The target is a DUF4258 domain-containing protein from a Chloroflexota bacterium.

Target sequence: MELDYSDHALFRMRRRLISAESVEAVVDAPGLRVPDRNDPTIERFFGRYSLDDDRVLRVAVNTTASPWRIVTVFFDHRMRGRL

Starting antibody Fv, with heavy (HC) and light (LC) chains each numbered sequentially: VH: QVQLVQSGAEVKKPGSSVKVSCKASGGTSSNYIFGWVRQAPGQGLEWVGSVLLIPGSANYARKFQGRVTITADKSSNIAYMELTSLRFEDTAVYYCARKDIPDGDEEEDEDEEEKLVWGQGTTVTVSS VL: QSALTQPPSASGSPGQSVTISCTGTYNKKNNLNIYSWYQQHAGKVPKLMIFEEFKRESGVPDRFSGSKSGNTASLTVSGLQAEDEADYYCSSFDLKHFYQVFGGGTKLTVL

Every structure and outcome here comes from computational prediction, with nothing measured in a laboratory.

## Variant 1

The changes are LC L32F and I34S, and the resulting binder is predicted to be far looser than the starting design, which remains the running best. LC Phe32 keeps leucine's contact with target Tyr5 and adds Leu10 and Ala20. The small LC Ser34, however, hardly reaches target Arg14, where isoleucine packed, and HC Leu52 and Pro55 lose their contacts. Extra packing at one position need not improve the whole interface.

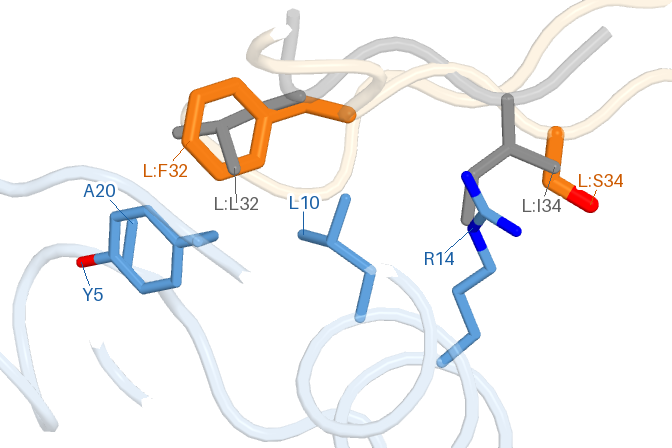
LC L32F and I34S beside target Tyr5, Leu10, Arg14 and Ala20, with old side chains gray, new ones orange and target residues blue. Throughout, dashed lines are the polar contacts of just the one model drawn; the discussion ignores those that don't recur across predictions.

## Variant 2

HC E112Y with LC F54Y pushes predicted binding upward, and both are carried forward. HC Glu112 had no stable contact, whereas tyrosine packs against target Arg15; aromatic rings suit arginine's flat guanidinium group. LC position 54 stays out of contact, so the HC change is the likelier contributor, although HC Glu107 and Asp111 each lose a hydrogen bond.

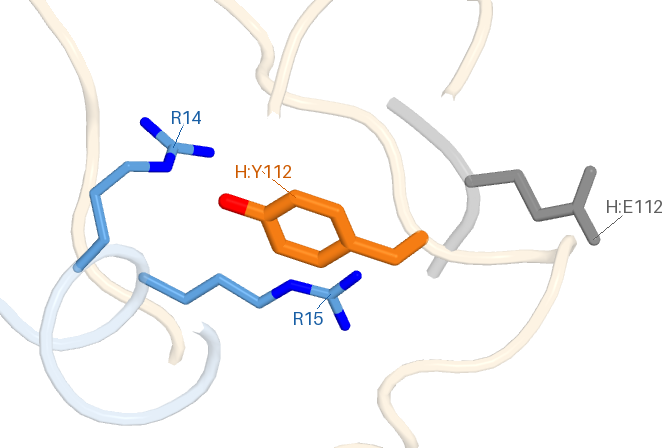
HC E112Y near target Arg14 and Arg15, with the old binder laid onto the new pose.

## Variant 3

Prediction places HC I101Y with LC I34L and F51Y below the running best. HC Tyr101 keeps target Leu17 but loses Arg16. LC Leu34 still packs on target Arg14, while LC position 51 gives up a glancing contact with Arg15. The salt bridge from LC Glu52 to target Arg15 also disappears, so a poorer hold on these arginines may be responsible.

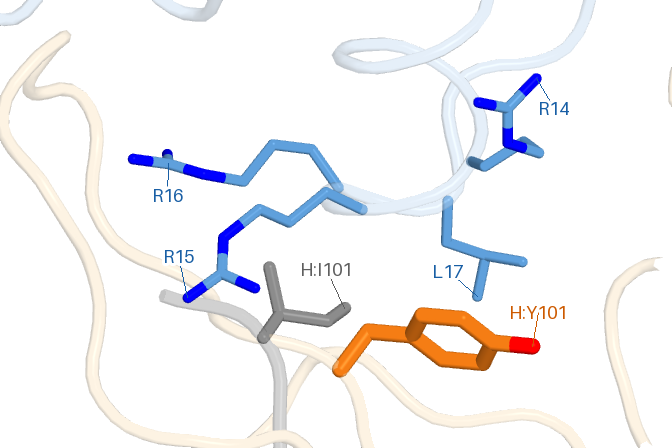
HC I101Y near target Arg14, Arg15, Arg16 and Leu17.

## Variant 4

Computationally, the binder carrying HC K99Q and E114W compares very unfavorably with the running best. HC Lys99 only grazed the target, but HC Glu114 formed a salt bridge with target Arg14, which tryptophan cannot do. The model cannot place this variant reliably, so that explanation is tentative.

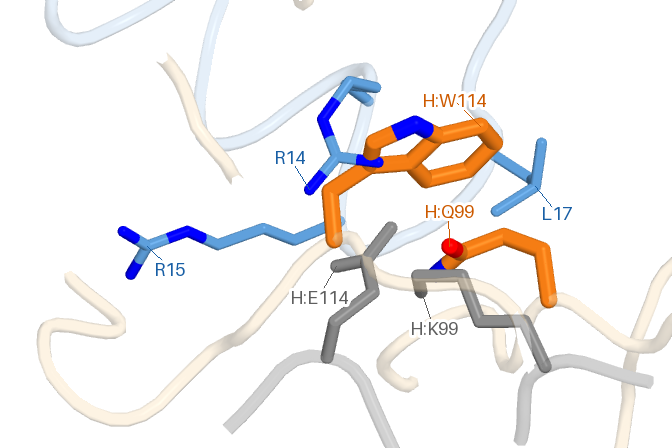
HC E114W and K99Q, laid onto the earlier pose near target Arg14, Arg15 and Leu17.

## Variant 5

Here the changes are HC I54V and LC F93L, and the binder is predicted to be about as tight as the running best, which stands. HC Val54 loses isoleucine's contacts with target Asp53 and Arg55. LC Leu93 keeps target Arg14 but no longer reaches Leu17. These contacts seem dispensable, perhaps because other residues still cover target Leu17.

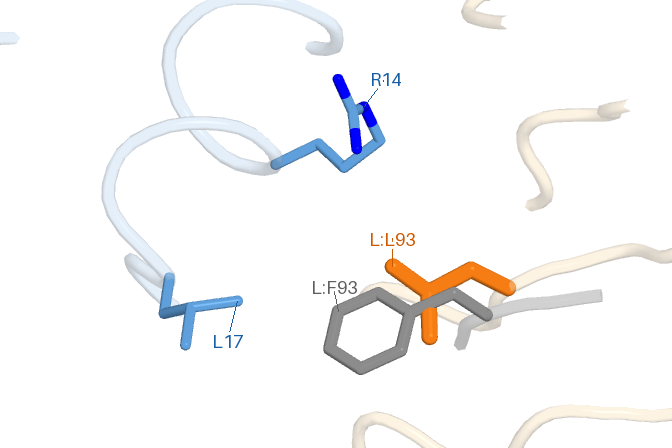
LC F93L beside target Arg14 and Leu17.

## Variant 6

Together, HC P55Y, I101F and P102L leave predicted binding essentially unmoved and are not kept. HC Tyr55 adds hydrogen bonds to the backbone of target Leu17 and Ser19. HC Phe101 and Leu102 retain their predecessors' contacts and add target Arg15, while LC Leu32 loses target Tyr5. The contacts do not explain why these additions bring no gain.

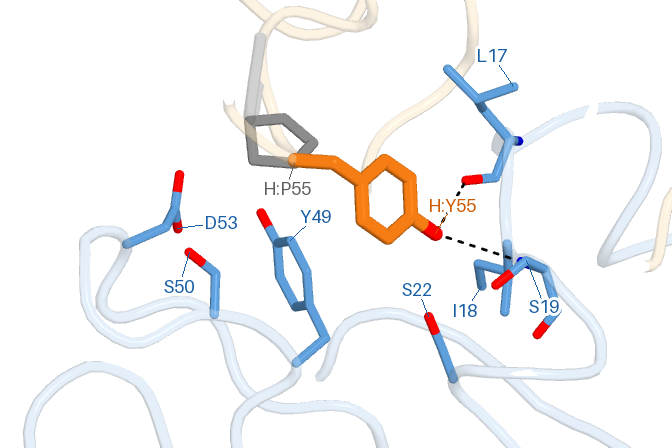
HC P55Y near target Leu17, Ser19 and Tyr49.

## Variant 7

Modelling ranks HC Y112F with LC L32F below the running best. Without the hydroxyl, the ring at HC position 112 only brushes target Arg15. LC Phe32 adds target Leu10 to leucine's contacts with Tyr5 and Ala20. Both variants containing LC Phe32 fare worse, suggesting that a ring fits poorly here, though neither isolates it.

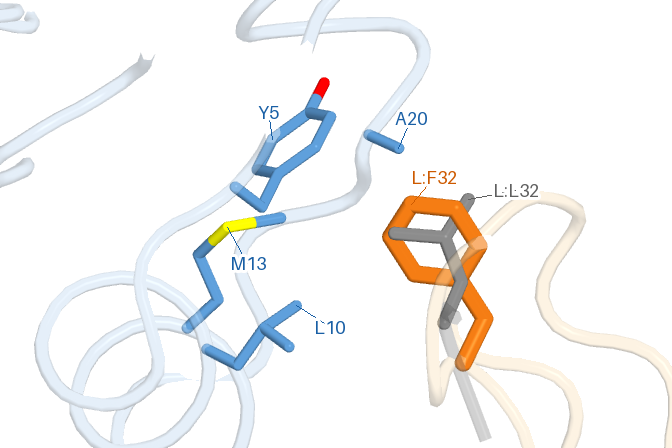
LC L32F among target Tyr5, Leu10, Met13 and Ala20.

## Variant 8

In the model, the binder with HC Y112I and LC I34R binds far less favorably than the running best. The old residues packed on target Arg15 and Arg14, respectively, and the variant has no dependable pose. Arginine at LC position 34 would bring positive charge beside target Arg14, making repulsion a plausible cause.

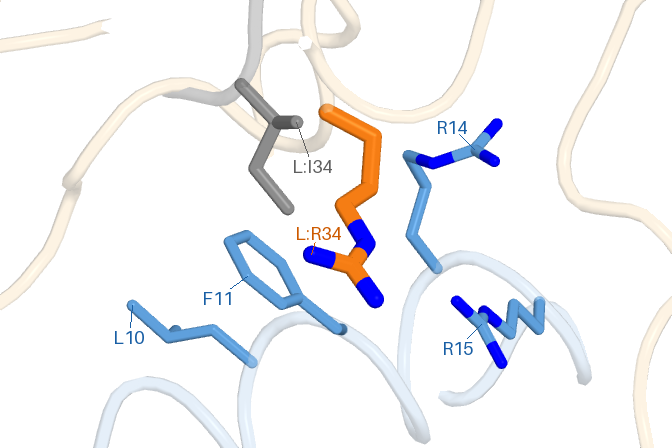
LC I34R, laid onto the earlier pose near target Leu10, Phe11, Arg14 and Arg15.

## Variant 9

The pair under evaluation is HC K99Y and E114L, and the result is a far looser predicted binder. Its position on the target is uncertain. As in variant 4, both the acid that pairs with target Arg14 and the lysine at HC position 99 are gone, and either loss could matter.

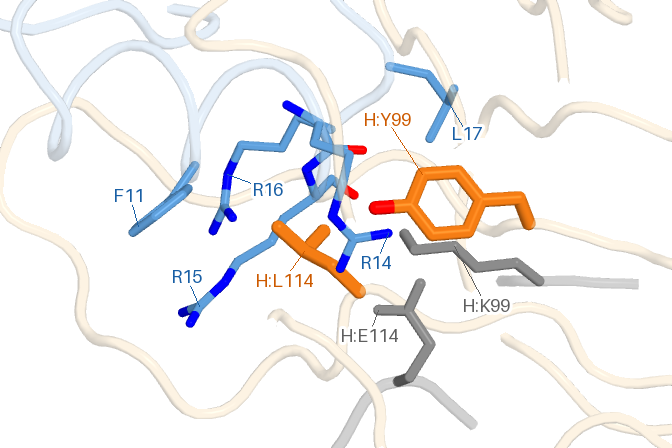
HC K99Y and E114L, laid onto the earlier pose near target Arg14, Arg15 and Leu17.

## Variant 10

HC E107D with LC F98L moves predicted binding neither way, so the running best stays. HC position 107 trades a backbone hydrogen bond with target Arg15 for a faint contact with Arg12. LC Leu98 keeps target Leu17 and Ser19 but loses Ile18, so a smaller hydrophobic side chain appears adequate.

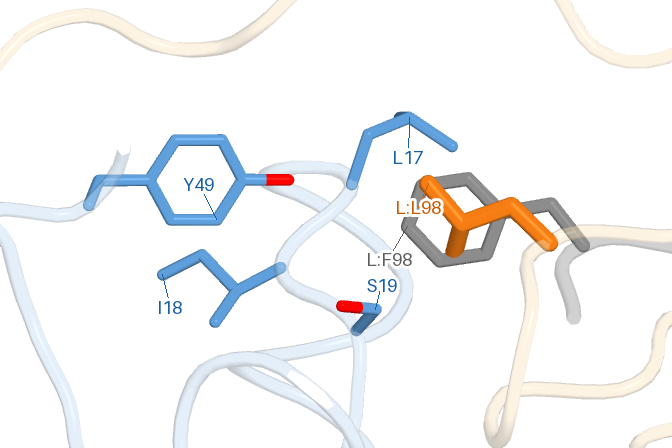
LC F98L near target Leu17, Ile18, Ser19 and Tyr49.

## Variant 11

Prediction puts HC K99R with G104S above the running best, and both are carried forward. Where lysine only grazed the target, HC Arg99 packs on target Arg15 and hydrogen-bonds to the backbone of Arg14 and Arg15. Guanidinium is a good donor for backbone carbonyls, which may outweigh the like charge nearby. HC Ser104 keeps glycine's backbone hydrogen bond to target Arg16, and HC Asp109 gains a salt bridge with target Arg12.

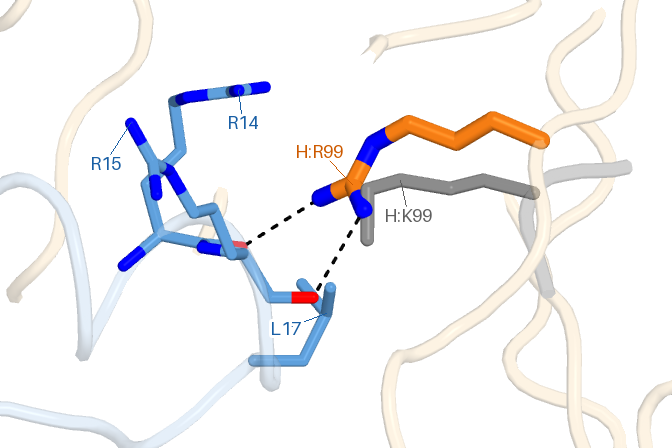
HC K99R beside target Arg14, Arg15 and Leu17.

## Variant 12

Computationally, the binder carrying LC I34R and F93Q binds far less well than the running best. LC Ile34 packed on target Leu10, Phe11 and Arg14, and LC Phe93 on target Arg14 and Leu17. No trustworthy pose emerges, but polar side chains probably suit these largely nonpolar surfaces poorly.

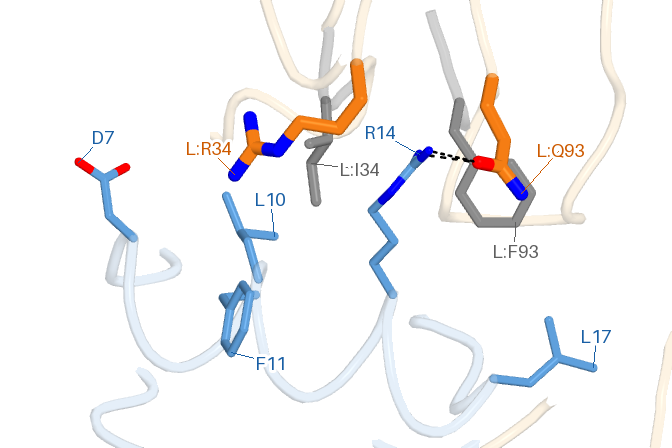
LC I34R and F93Q near target Leu10, Phe11, Arg14 and Leu17.

## Variant 13

The changes are HC I101G with LC F93S and K96Q, giving a looser predicted binder. HC Gly101 and LC Ser93 give up packing on target Leu17 and on Arg16 and Arg14, respectively. The binder shifts, LC Gln96 gains target Tyr5 and Leu10, and HC Asp109 loses its salt bridge. Removing two hydrophobic supports at once is a likely cause.

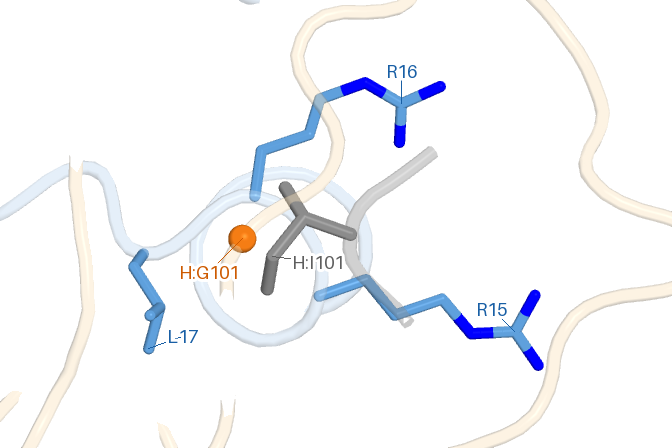
HC I101G near target Arg15, Arg16 and Leu17.

## Variant 14

HC P102D with LC E53Y and Y54F raises predicted binding, and all three are carried forward. HC Asp102 keeps proline's packing on target Arg15 and Arg16, adding a backbone hydrogen bond with Arg15 and a salt bridge with Arg16. Leucine made that backbone bond in variant 6 without a gain, so the charge may matter more. LC positions 53 and 54 pack on target Phe11 before and after, and LC Lys68 gains a salt bridge with target Asp7. No single change can take the credit.

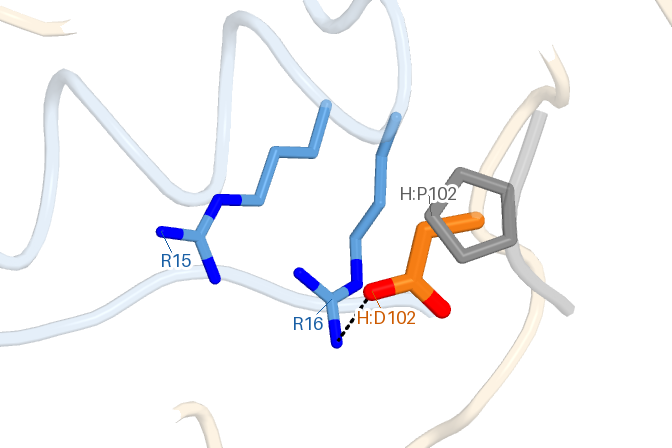
HC P102D beside target Arg15 and Arg16.

## Variant 15

Modelling places LC I34V with Q100E level with the running best, which is retained. LC Val34 loses target Leu10 but keeps Phe11 and Arg14, and LC position 100 makes no stable contact either way. HC Ser104 loses a hydrogen bond to target Arg16 at no evident cost.

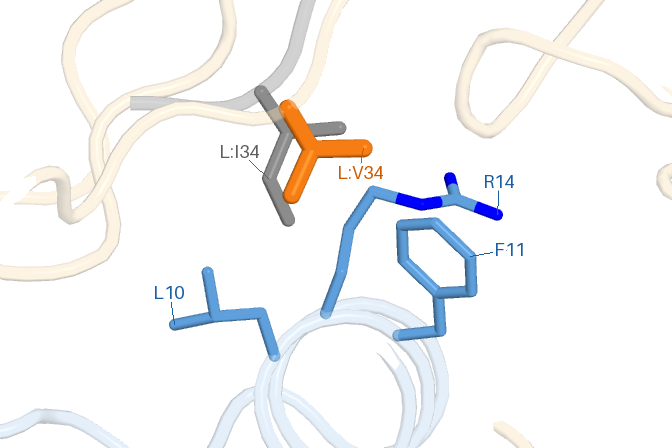
LC I34V beside target Leu10, Phe11 and Arg14.

## Variant 16

In the model, the binder with LC I34V and Y99R binds comparably to the running best, which again stands. LC Val34 packs as in variant 15, and neither residue at LC position 99 engages the target. Valine shares isoleucine's beta-branched shape, which may explain why it is tolerated while variants with serine, leucine or arginine fare worse.

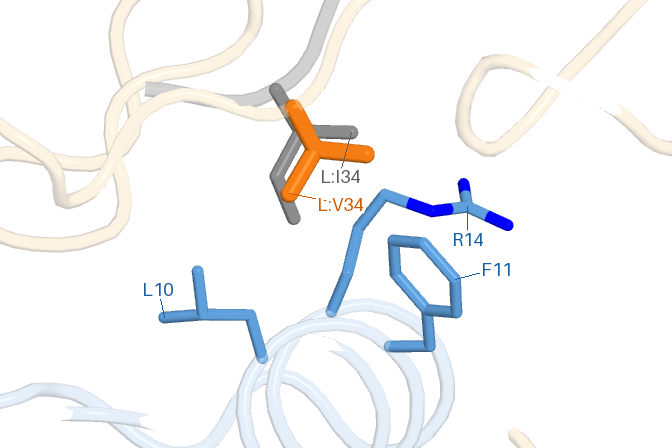
LC I34V with target Leu10, Phe11 and Arg14.

## Variant 17

The pair is HC Y112D and LC L95M, and the binder is predicted to be about as tight as the running best, so neither is kept. LC Met95 preserves leucine's packing on target Leu10, Met13 and Arg14 and its backbone hydrogen bond with Ala20. HC Asp112 loses target Arg15, while HC Asp111 gains a backbone hydrogen bond to it. The tyrosine therefore seems replaceable in this context.

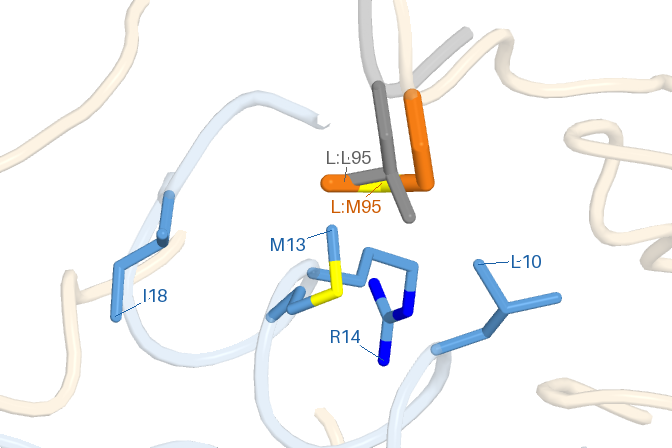
LC L95M among target Leu10, Met13, Arg14 and Ile18.

## What the target wants

The overall best is variant 14, predicted to bind far better than the start and with a confidently modelled interface. It carries HC K99R, P102D, G104S and E112Y and LC E53Y, with LC position 54 back at phenylalanine.

Final sequence: VH: QVQLVQSGAEVKKPGSSVKVSCKASGGTSSNYIFGWVRQAPGQGLEWVGSVLLIPGSANYARKFQGRVTITADKSSNIAYMELTSLRFEDTAVYYCARRDIDDSDEEEDEDYEEKLVWGQGTTVTVSS VL: QSALTQPPSASGSPGQSVTISCTGTYNKKNNLNIYSWYQQHAGKVPKLMIFEYFKRESGVPDRFSGSKSGNTASLTVSGLQAEDEADYYCSSFDLKHFYQVFGGGTKLTVL

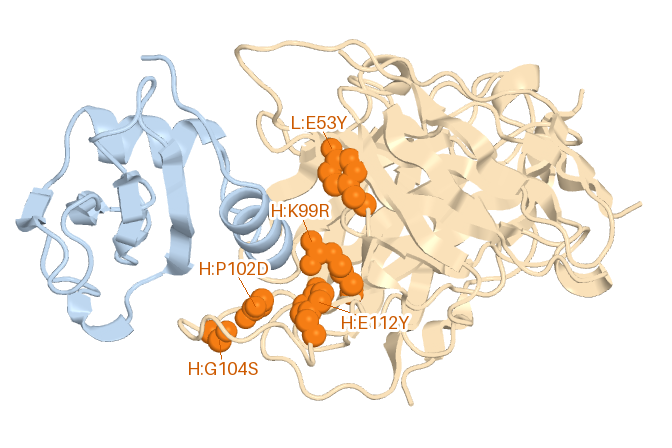
The final complex, with the target pale blue, the binder pale orange and side chains that differ from the start as orange spheres.

The predictions favor acids facing the target's arginine cluster: HC Asp109 for Arg12 and Arg15, HC Glu114 for Arg14, LC Glu52 for Arg14 and Arg15, and HC Asp102 for Arg16. They also favor arginine at HC position 99, where it can hydrogen-bond to the target backbone.

Hydrophobic packing completes the interface. HC Ile33, Leu52 and Ile101 and LC Phe93 and Phe98 surround target Leu17, while LC Tyr53 and Phe54 cover target Phe11. On the target's helix, the predictions favor isoleucine or valine at LC position 34 and leucine or methionine at LC position 95.

Because changes come in groups, the cautions are inferences. The predictions disfavor arginine or serine at LC position 34, phenylalanine at LC position 32, polar residues at LC position 93, stripping the side chain from HC position 101, and replacing both charged residues at HC positions 99 and 114 with neutral ones.